The target is a KANL3/Tex30 alpha/beta hydrolase-like domain-containing protein from Acidimicrobiia.

Target sequence: MAVAEGMPAAGLVLLSYPLHPPKKPENLRIEHFPNINVPCLFISGDRDPFGTTEEFATHLPAIKGPVTTVWLEGEGHDPKKADAEIVAAIAGWLETL

Starting minibinder: SQFRELIAFAPPFRPRPGSGPFLAPLLSRAEIAEIRRALAERDRDEALLRALRRIAERQRRRQ

Folding the sequences together gives this model.
Amino acid sequence: MAVAEGMPAAGLVLLSYPLHPPKKPENLRIEHFPNINVPCLFISGDRDPFGTTEEFATHLPAIKGPVTTVWLEGEGHDPKKADAEIVAAIAGWLETL
Amino acid sequence: SQFRELIAFAPPFRPRPGSGPFLAPLLSRAEIAEIRRALAERDRDEALLRALRRIAERQRRRQ
């Protein structure tokens, strides 16, 4: 697999990124954030137990590249009624690249 | 959601604590163009889903 570090990539789309296990919020998966220097789109439900809006706001600034976040109102880790919103988020994000 | 299998754009995995860069799929310029073409189609939602599945499948085969 072409590794993100050192490879020329156009961007990164993360649907429901698991910031931490639901019952272990201190076990954060953020060590690599300072090494991400491409545009990122994070799309997550605002009720996702793998990461709250506040937790993402705290940790996403470590990412060097431009970060766009889209919150799916009322959705959890497996968004059920958000397909149109996800398409719109990806389309809108691509226009900013 | 039709996008459930594409959550994080990668097969389910959990990076080990302290591991290197996030292994979610990176989108190349060609893959971005592929997505842009899909978004220009009449049935945008279906075209995007097909494109994302092709990209995910292609990336999985490289690993």
């Amino acid at each position: 697999m072409a590794v993100a570090e050192g490879m020329p990539a156009a961007g990164l789309v993360l649907l429901s990124y698991p910031l931490h296990p639901p019952k272990k919020p201190e076990n954060l998966r953020i060590e690599h954030f300072p090494n991400i220097n491409v545009p990122c789109l994070f799309i997550s439900g605002d009720r996702d137990p793998f990461g709250t809006t506040e937790e993402f706001a705290t940790h996403l600034p470590a990412i060097k590249g431009p970060v766009t976040t889209v919150w799916l109102e009322g959705e959890g880790h497996d968004p059920k009624k958000a397909d149109a919103e996800i398409v719109a988020a990806i389309a809108g994000w691509l226009e900013t690249l | 959601s039709q996008f459930r299998e594409l959550i994080a754009f990668a097969p389910p995995f959990r990076p080990r604590p302290g591991s290197g860069p996030f292994l979610a799929p990176l989108l190349s310029r060609a893959e971005i163009a592929e997505i842009r073409r899909a978004l220009a189609e009449r049935d945008r939602d279906e075209a995007l889903l097909r494109a994302l599945r092709r990209i995910a499948e292609r990336q999985r085969r490289r690993q």

All structures and binding effects here are model predictions, and experiments might show something different.

## Candidate 1: position 49

Mutating the binder's Leu49 to Arg, in helix 3, was predicted to weaken binding. Neither this candidate nor the starting design could be placed reliably on the target, so contacts could not explain the difference. The starting design remained the baseline.

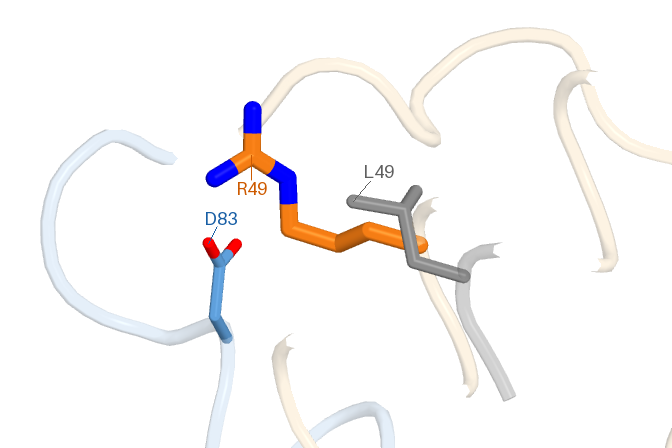
Leu49 to Arg near target Asp83, with the old side chain gray, the new one orange and target residues blue. Only one of the repeated predictions is pictured each time, with dashes for its possible hydrogen bonds; some don't hold up in repeat predictions, and the text doesn't count them.

## Candidate 2: position 45

Asp45 to Ala, also in helix 3, gave a large predicted gain and became the baseline. The binder now adopted a well-defined pose, with Ala45 just grazing target Val87. So light a contact suggests that the benefit came from removing a charge, which is costly to hold against a hydrophobic surface.

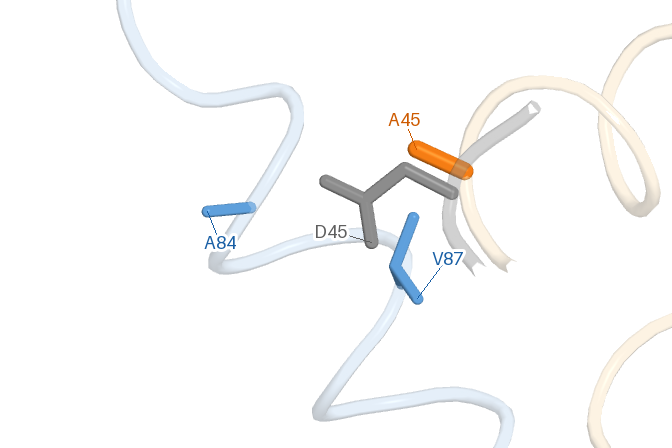
Asp45 to Ala, with target Ala84 and Val87.

## Candidate 3: positions 18, 22 and 45

Together, Gly18 to Thr, Phe22 to Met and Ala45 to Ile were predicted to bind far worse. The pose shifted. In the binder's loop, Thr18 found no lasting partner, and Met22 only brushed target Ala2, whereas Phe22 had rested against Tyr17 and Pro18. Ile45 did contact target Ala84 and Val87. No single mutation could be blamed.

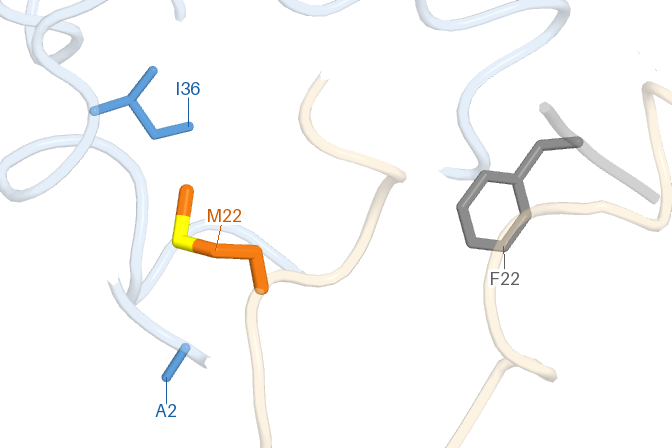
Phe22 to Met, with the old binder laid onto the new pose and target Ala2 and Ile36 drawn.

## Candidate 4: position 18

Gly18 to Ser alone caused a large predicted loss, leaving the pose uncertain. Gly18 had only skimmed target Pro21, Pro22, Arg29 and Phe50. The loop may need glycine's backbone freedom or lack of bulk here, which would also fit the poor showing of the candidate containing Thr18.

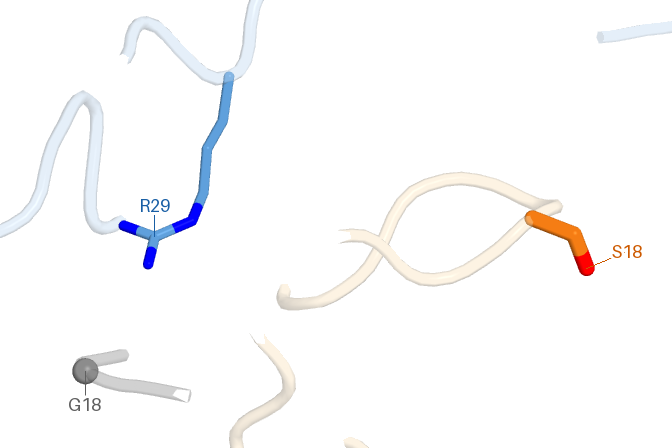
Gly18 to Ser, laid onto the earlier design's pose, with target Arg29.

## Candidate 5: position 25

Pro25 to Leu, in the binder's strand, was predicted to strengthen binding and was carried forward. The backbone hydrogen bond to target Val13 persisted, although proline's packing against that residue was lost, and binder Leu27 gained contact with target Trp93. Leucine probably suited strand pairing better, since proline restricts the backbone and lacks an amide hydrogen.

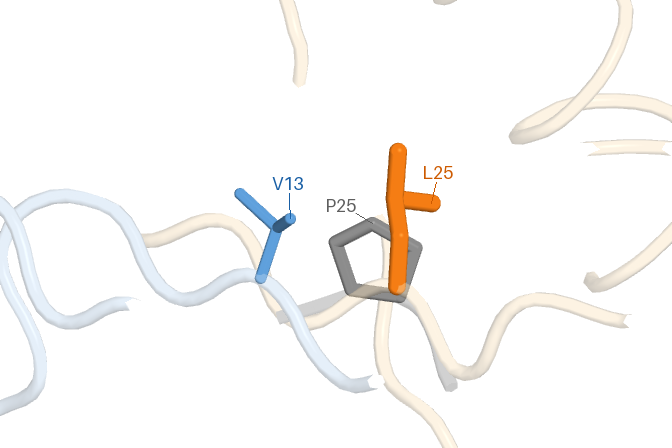
Pro25 to Leu, with target Val13.

## Candidate 6: position 28

Ser28 to Thr was predicted to be neutral, and the baseline stood. This loop residue traded faint contacts with target Pro8 and Ala10 for packing against Val3, while binder Ser19 lost a hydrogen bond to target Arg29. The extra methyl group seemed tolerated without being useful.

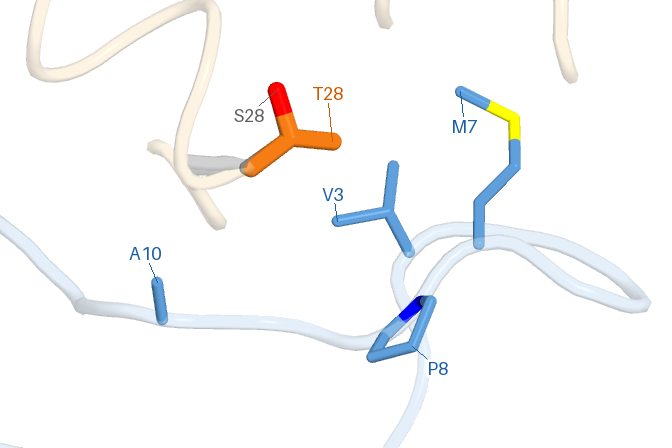
Ser28 to Thr, with target Val3, Met7, Pro8 and Ala10.

## Candidate 7: position 36

Arg36 to Ile, in helix 2, underperformed in silico. Arginine had lain against target Leu94 and hydrogen-bonded to its backbone. Isoleucine, shorter and unable to donate that bond, hardly reached it. Binder contacts with target Trp93 and Leu97 also lapsed.

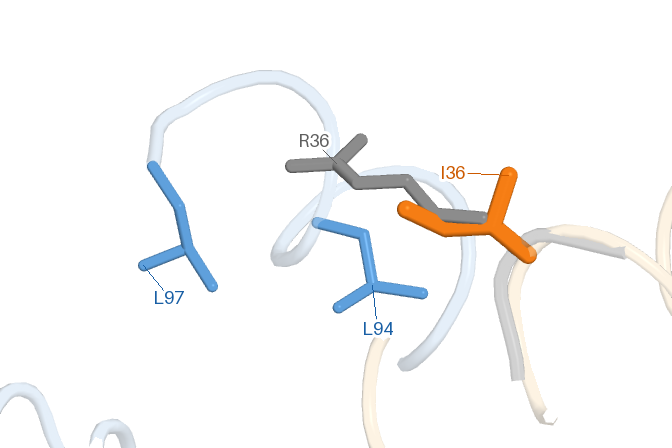
Arg36 to Ile, with target Leu94 and Leu97.

## Candidate 8: position 4

Arg4 to Phe, in helix 1, left predicted binding essentially unchanged and was not kept. Arginine had formed a salt bridge with target Asp78 while sitting near the like-charged Lys80. Phenylalanine instead spread across target Leu15, Ser16, His77, Asp78 and Pro79. Broader packing and relief from repulsion may have offset the lost salt bridge.

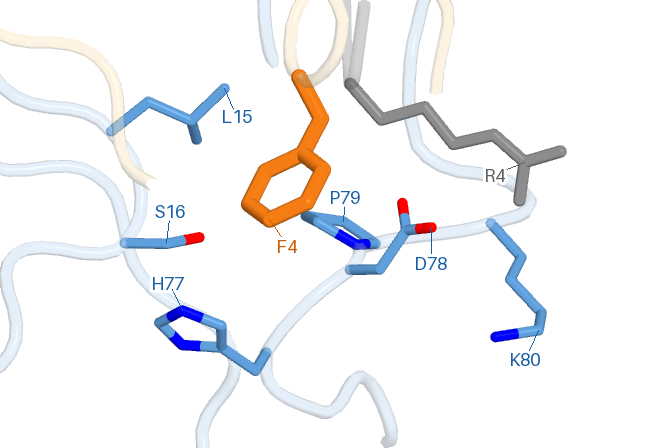
Arg4 to Phe, with target Leu15, Ser16 and His77 through Lys80.

## Candidate 9: positions 13, 23 and 29

Phe13 to Leu, Leu23 to Val and Arg29 to Lys were jointly predicted to be neutral, so the baseline stayed. Val23 preserved the backbone pairing with target Leu15, and Lys29 still touched target Ala10. Leu13 met only target Met1, abandoning phenylalanine's contacts with Leu12, Leu14, Tyr17, His32 and Ile36. The contacts did not explain why this cost so little.

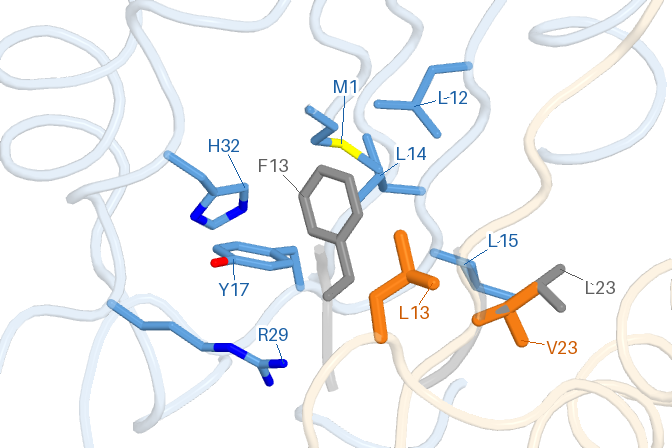
Phe13 to Leu and Leu23 to Val, with target residues including Leu12, Leu14, Leu15 and Tyr17.

## Candidate 10: positions 3, 20 and 21

Combining Phe3 to Ala, Gly20 to Glu and Pro21 to Tyr was predicted to be deleterious. Phe3 had covered target Asp83, Ile86 and Val87, but alanine made no persistent contact, and the pose moved. Glu20 gained a salt bridge with target Arg29, and Tyr21 kept the backbone hydrogen bond to target His77. Losing the Phe3 ring was a plausible cause, though it was not isolated.

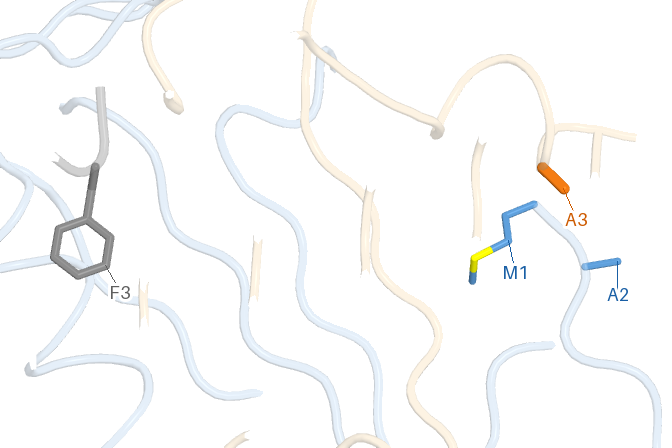
Phe3 to Ala, with the old binder laid onto the new pose and target Met1 and Ala2 drawn.

## Candidate 11: positions 25, 26 and 45

Leu25 to Pro, Leu26 to Pro and Ala45 to Asp were predicted to weaken binding severely. No dependable pose remained. Both earlier gains had been reversed, and Leu26, which had nestled against target Val3, Ala9 and Leu12, was gone too. Consecutive prolines would be expected to distort the strand, but their share of the loss was unknown.

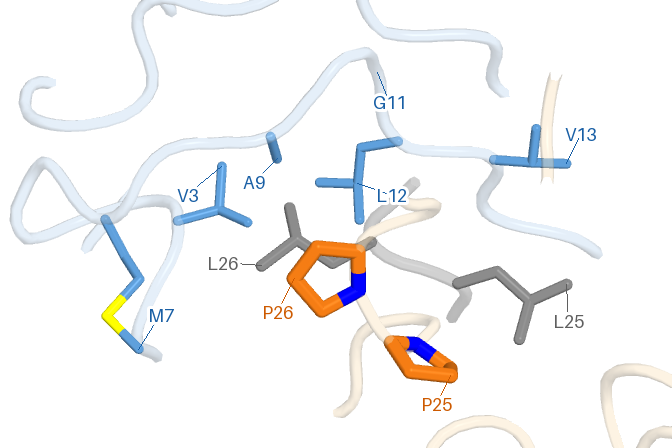
Leu25 to Pro and Leu26 to Pro, with target residues including Val3, Ala9, Leu12 and Val13.

## Candidate 12: position 48

Leu48 to Met, in helix 3, brought a predicted loss. Both side chains contacted target Val87 and Ile90, while binder Ile32 switched from target Leu97 to Leu94. These contacts offered little explanation, though branched leucine may have fitted more snugly than flexible methionine.

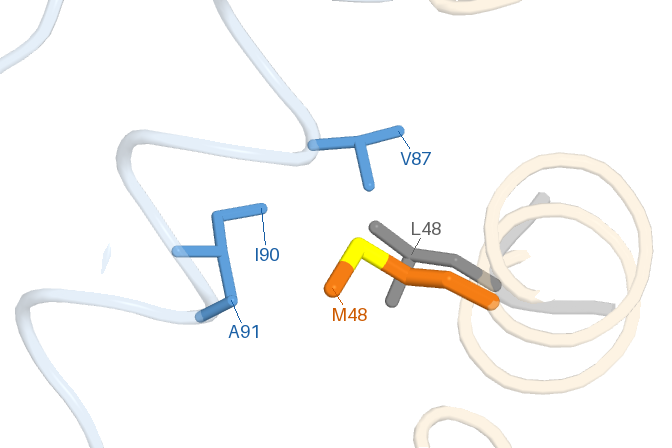
Leu48 to Met, with target Val87, Ile90 and Ala91.

## Candidate 13: position 35

With Ile35 to Phe in helix 2, the binder was predicted to bind worse. The ring still met target Leu94. Some new contacts appeared elsewhere, but binder Arg36 and Arg44 lost their packing against target Leu94 and Val87, respectively. The added bulk may have disturbed how the helices sat together.

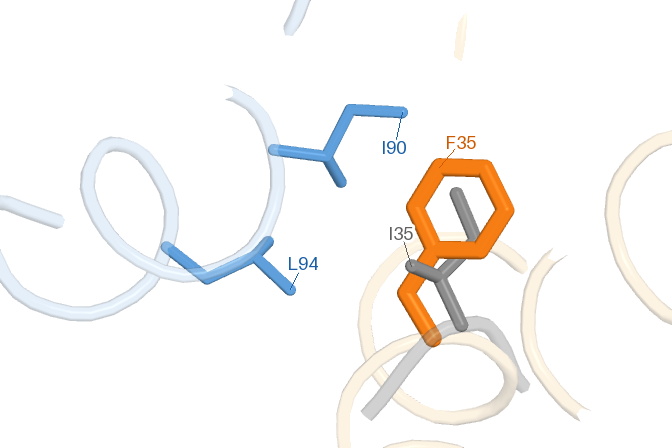
Ile35 to Phe, with target Ile90 and Leu94.

## Candidate 14: positions 2, 28 and 35

Gln2 to Leu, Ser28 to Thr and Ile35 to Ala together outperformed the baseline in silico and replaced it. Leu2 kept its backbone hydrogen bond to target Asp83, exchanging glutamine's side-chain bond for packing against Asp83 and Ile86. Binder Phe3 picked up target Leu15, Ser16 and Asp78. Ala35 still reached target Leu94, and Thr28 remained peripheral. Since Thr28 alone had been neutral, Leu2 or Ala35 probably mattered more, but their effects could not be separated.

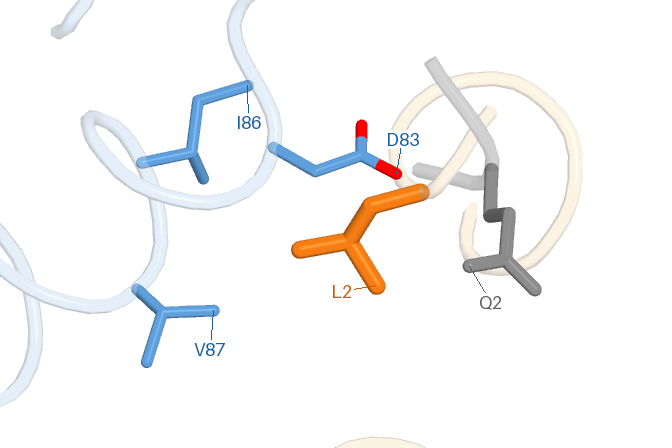
Gln2 to Leu, with target Asp83, Ile86 and Val87.

## Candidate 15: position 52

Shortening Leu52 to Val in helix 3 was predicted to be deleterious. Leucine had pressed against target Ile90, which valine scarcely touched, and binder Leu49 lost contact with target Val87. The position appeared to need leucine's reach, and valine is also less suited to helices.

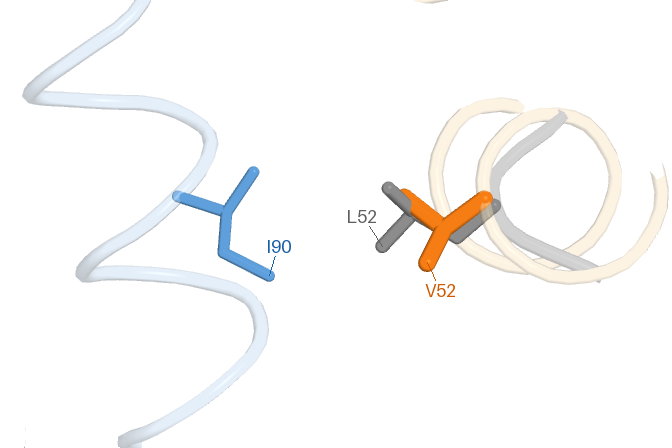
Leu52 to Val, with target Ile90.

## Candidate 16: position 3

Phe3 to Met, in helix 1, was predicted to weaken binding. Methionine retained contacts with target Leu15, Asp78 and Pro79 but missed Ser16. A broad, rigid ring probably filled this site better, consistent with the loss in the candidate containing Ala3.

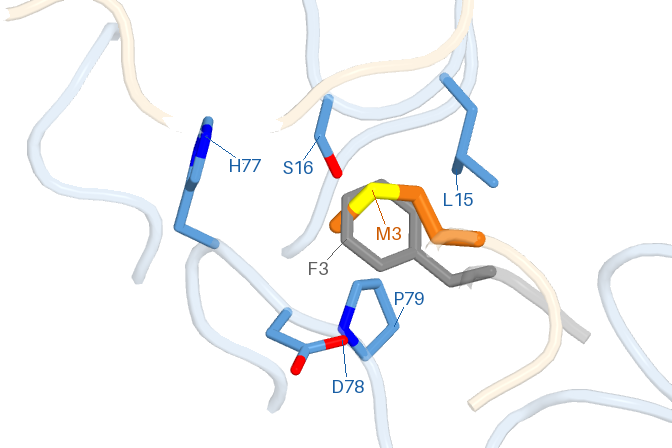
Phe3 to Met, with target Leu15, Ser16, His77, Asp78 and Pro79.

## Candidate 17: position 36

Arg36 to Lys underperformed in silico despite conserving the charge. Lysine lay against target Leu94 but hydrogen-bonded to the backbone of Leu97 instead. Both lysine and isoleucine had thus lost the bond to Leu94, suggesting that arginine's particular geometry mattered.

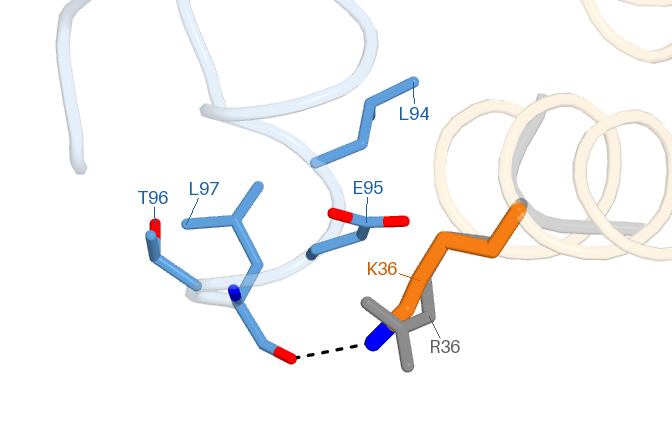
Arg36 to Lys, with target Leu94 through Leu97.

## What the predictions favored

Candidate 14 was the best design overall, with a confidently modelled interface and far better predicted binding than the start. It carried Gln2 to Leu, Pro25 to Leu, Ser28 to Thr, Ile35 to Ala and Asp45 to Ala.

Final sequence: SLFRELIAFAPPFRPRPGSGPFLALLLTRAEIAEARRALAERDRAEALLRALRRIAERQRRRQ

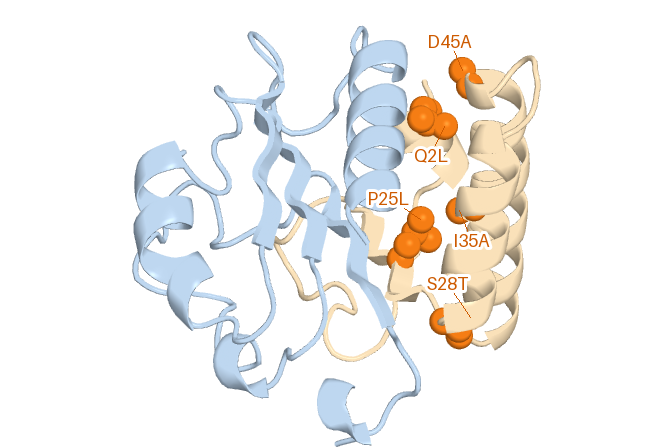
The final complex, with the target pale blue, the binder pale orange and side chains that differ from the start as orange spheres.

The predictions favored a proline-free binder strand, with Leu23, Leu25 and Leu27 pairing through their backbones with the target's Ala10 to Leu15 stretch. Beside it, the target's hydrophobic helix face of Val87, Ile90, Ala91 and Leu94 suited leucines at binder positions 48, 49 and 52, with small, uncharged alanine at 45 and alanine accommodated at 35. Arg36 supplied a hydrogen bond to the backbone of target Leu94.

In helix 1, the preferred arrangement put aromatic Phe3 against target Leu15, Ser16, Asp78 and Pro79, and Leu2 against Ile86. The loop did best with Gly18, while positions 4 and 28 tolerated the substitutions tried. The predictions argued against aspartate at 45, arginine at 49, a bulky ring at 35, a shorter side chain at 52, methionine at 3 or 48, and replacing Gly18 or Arg36.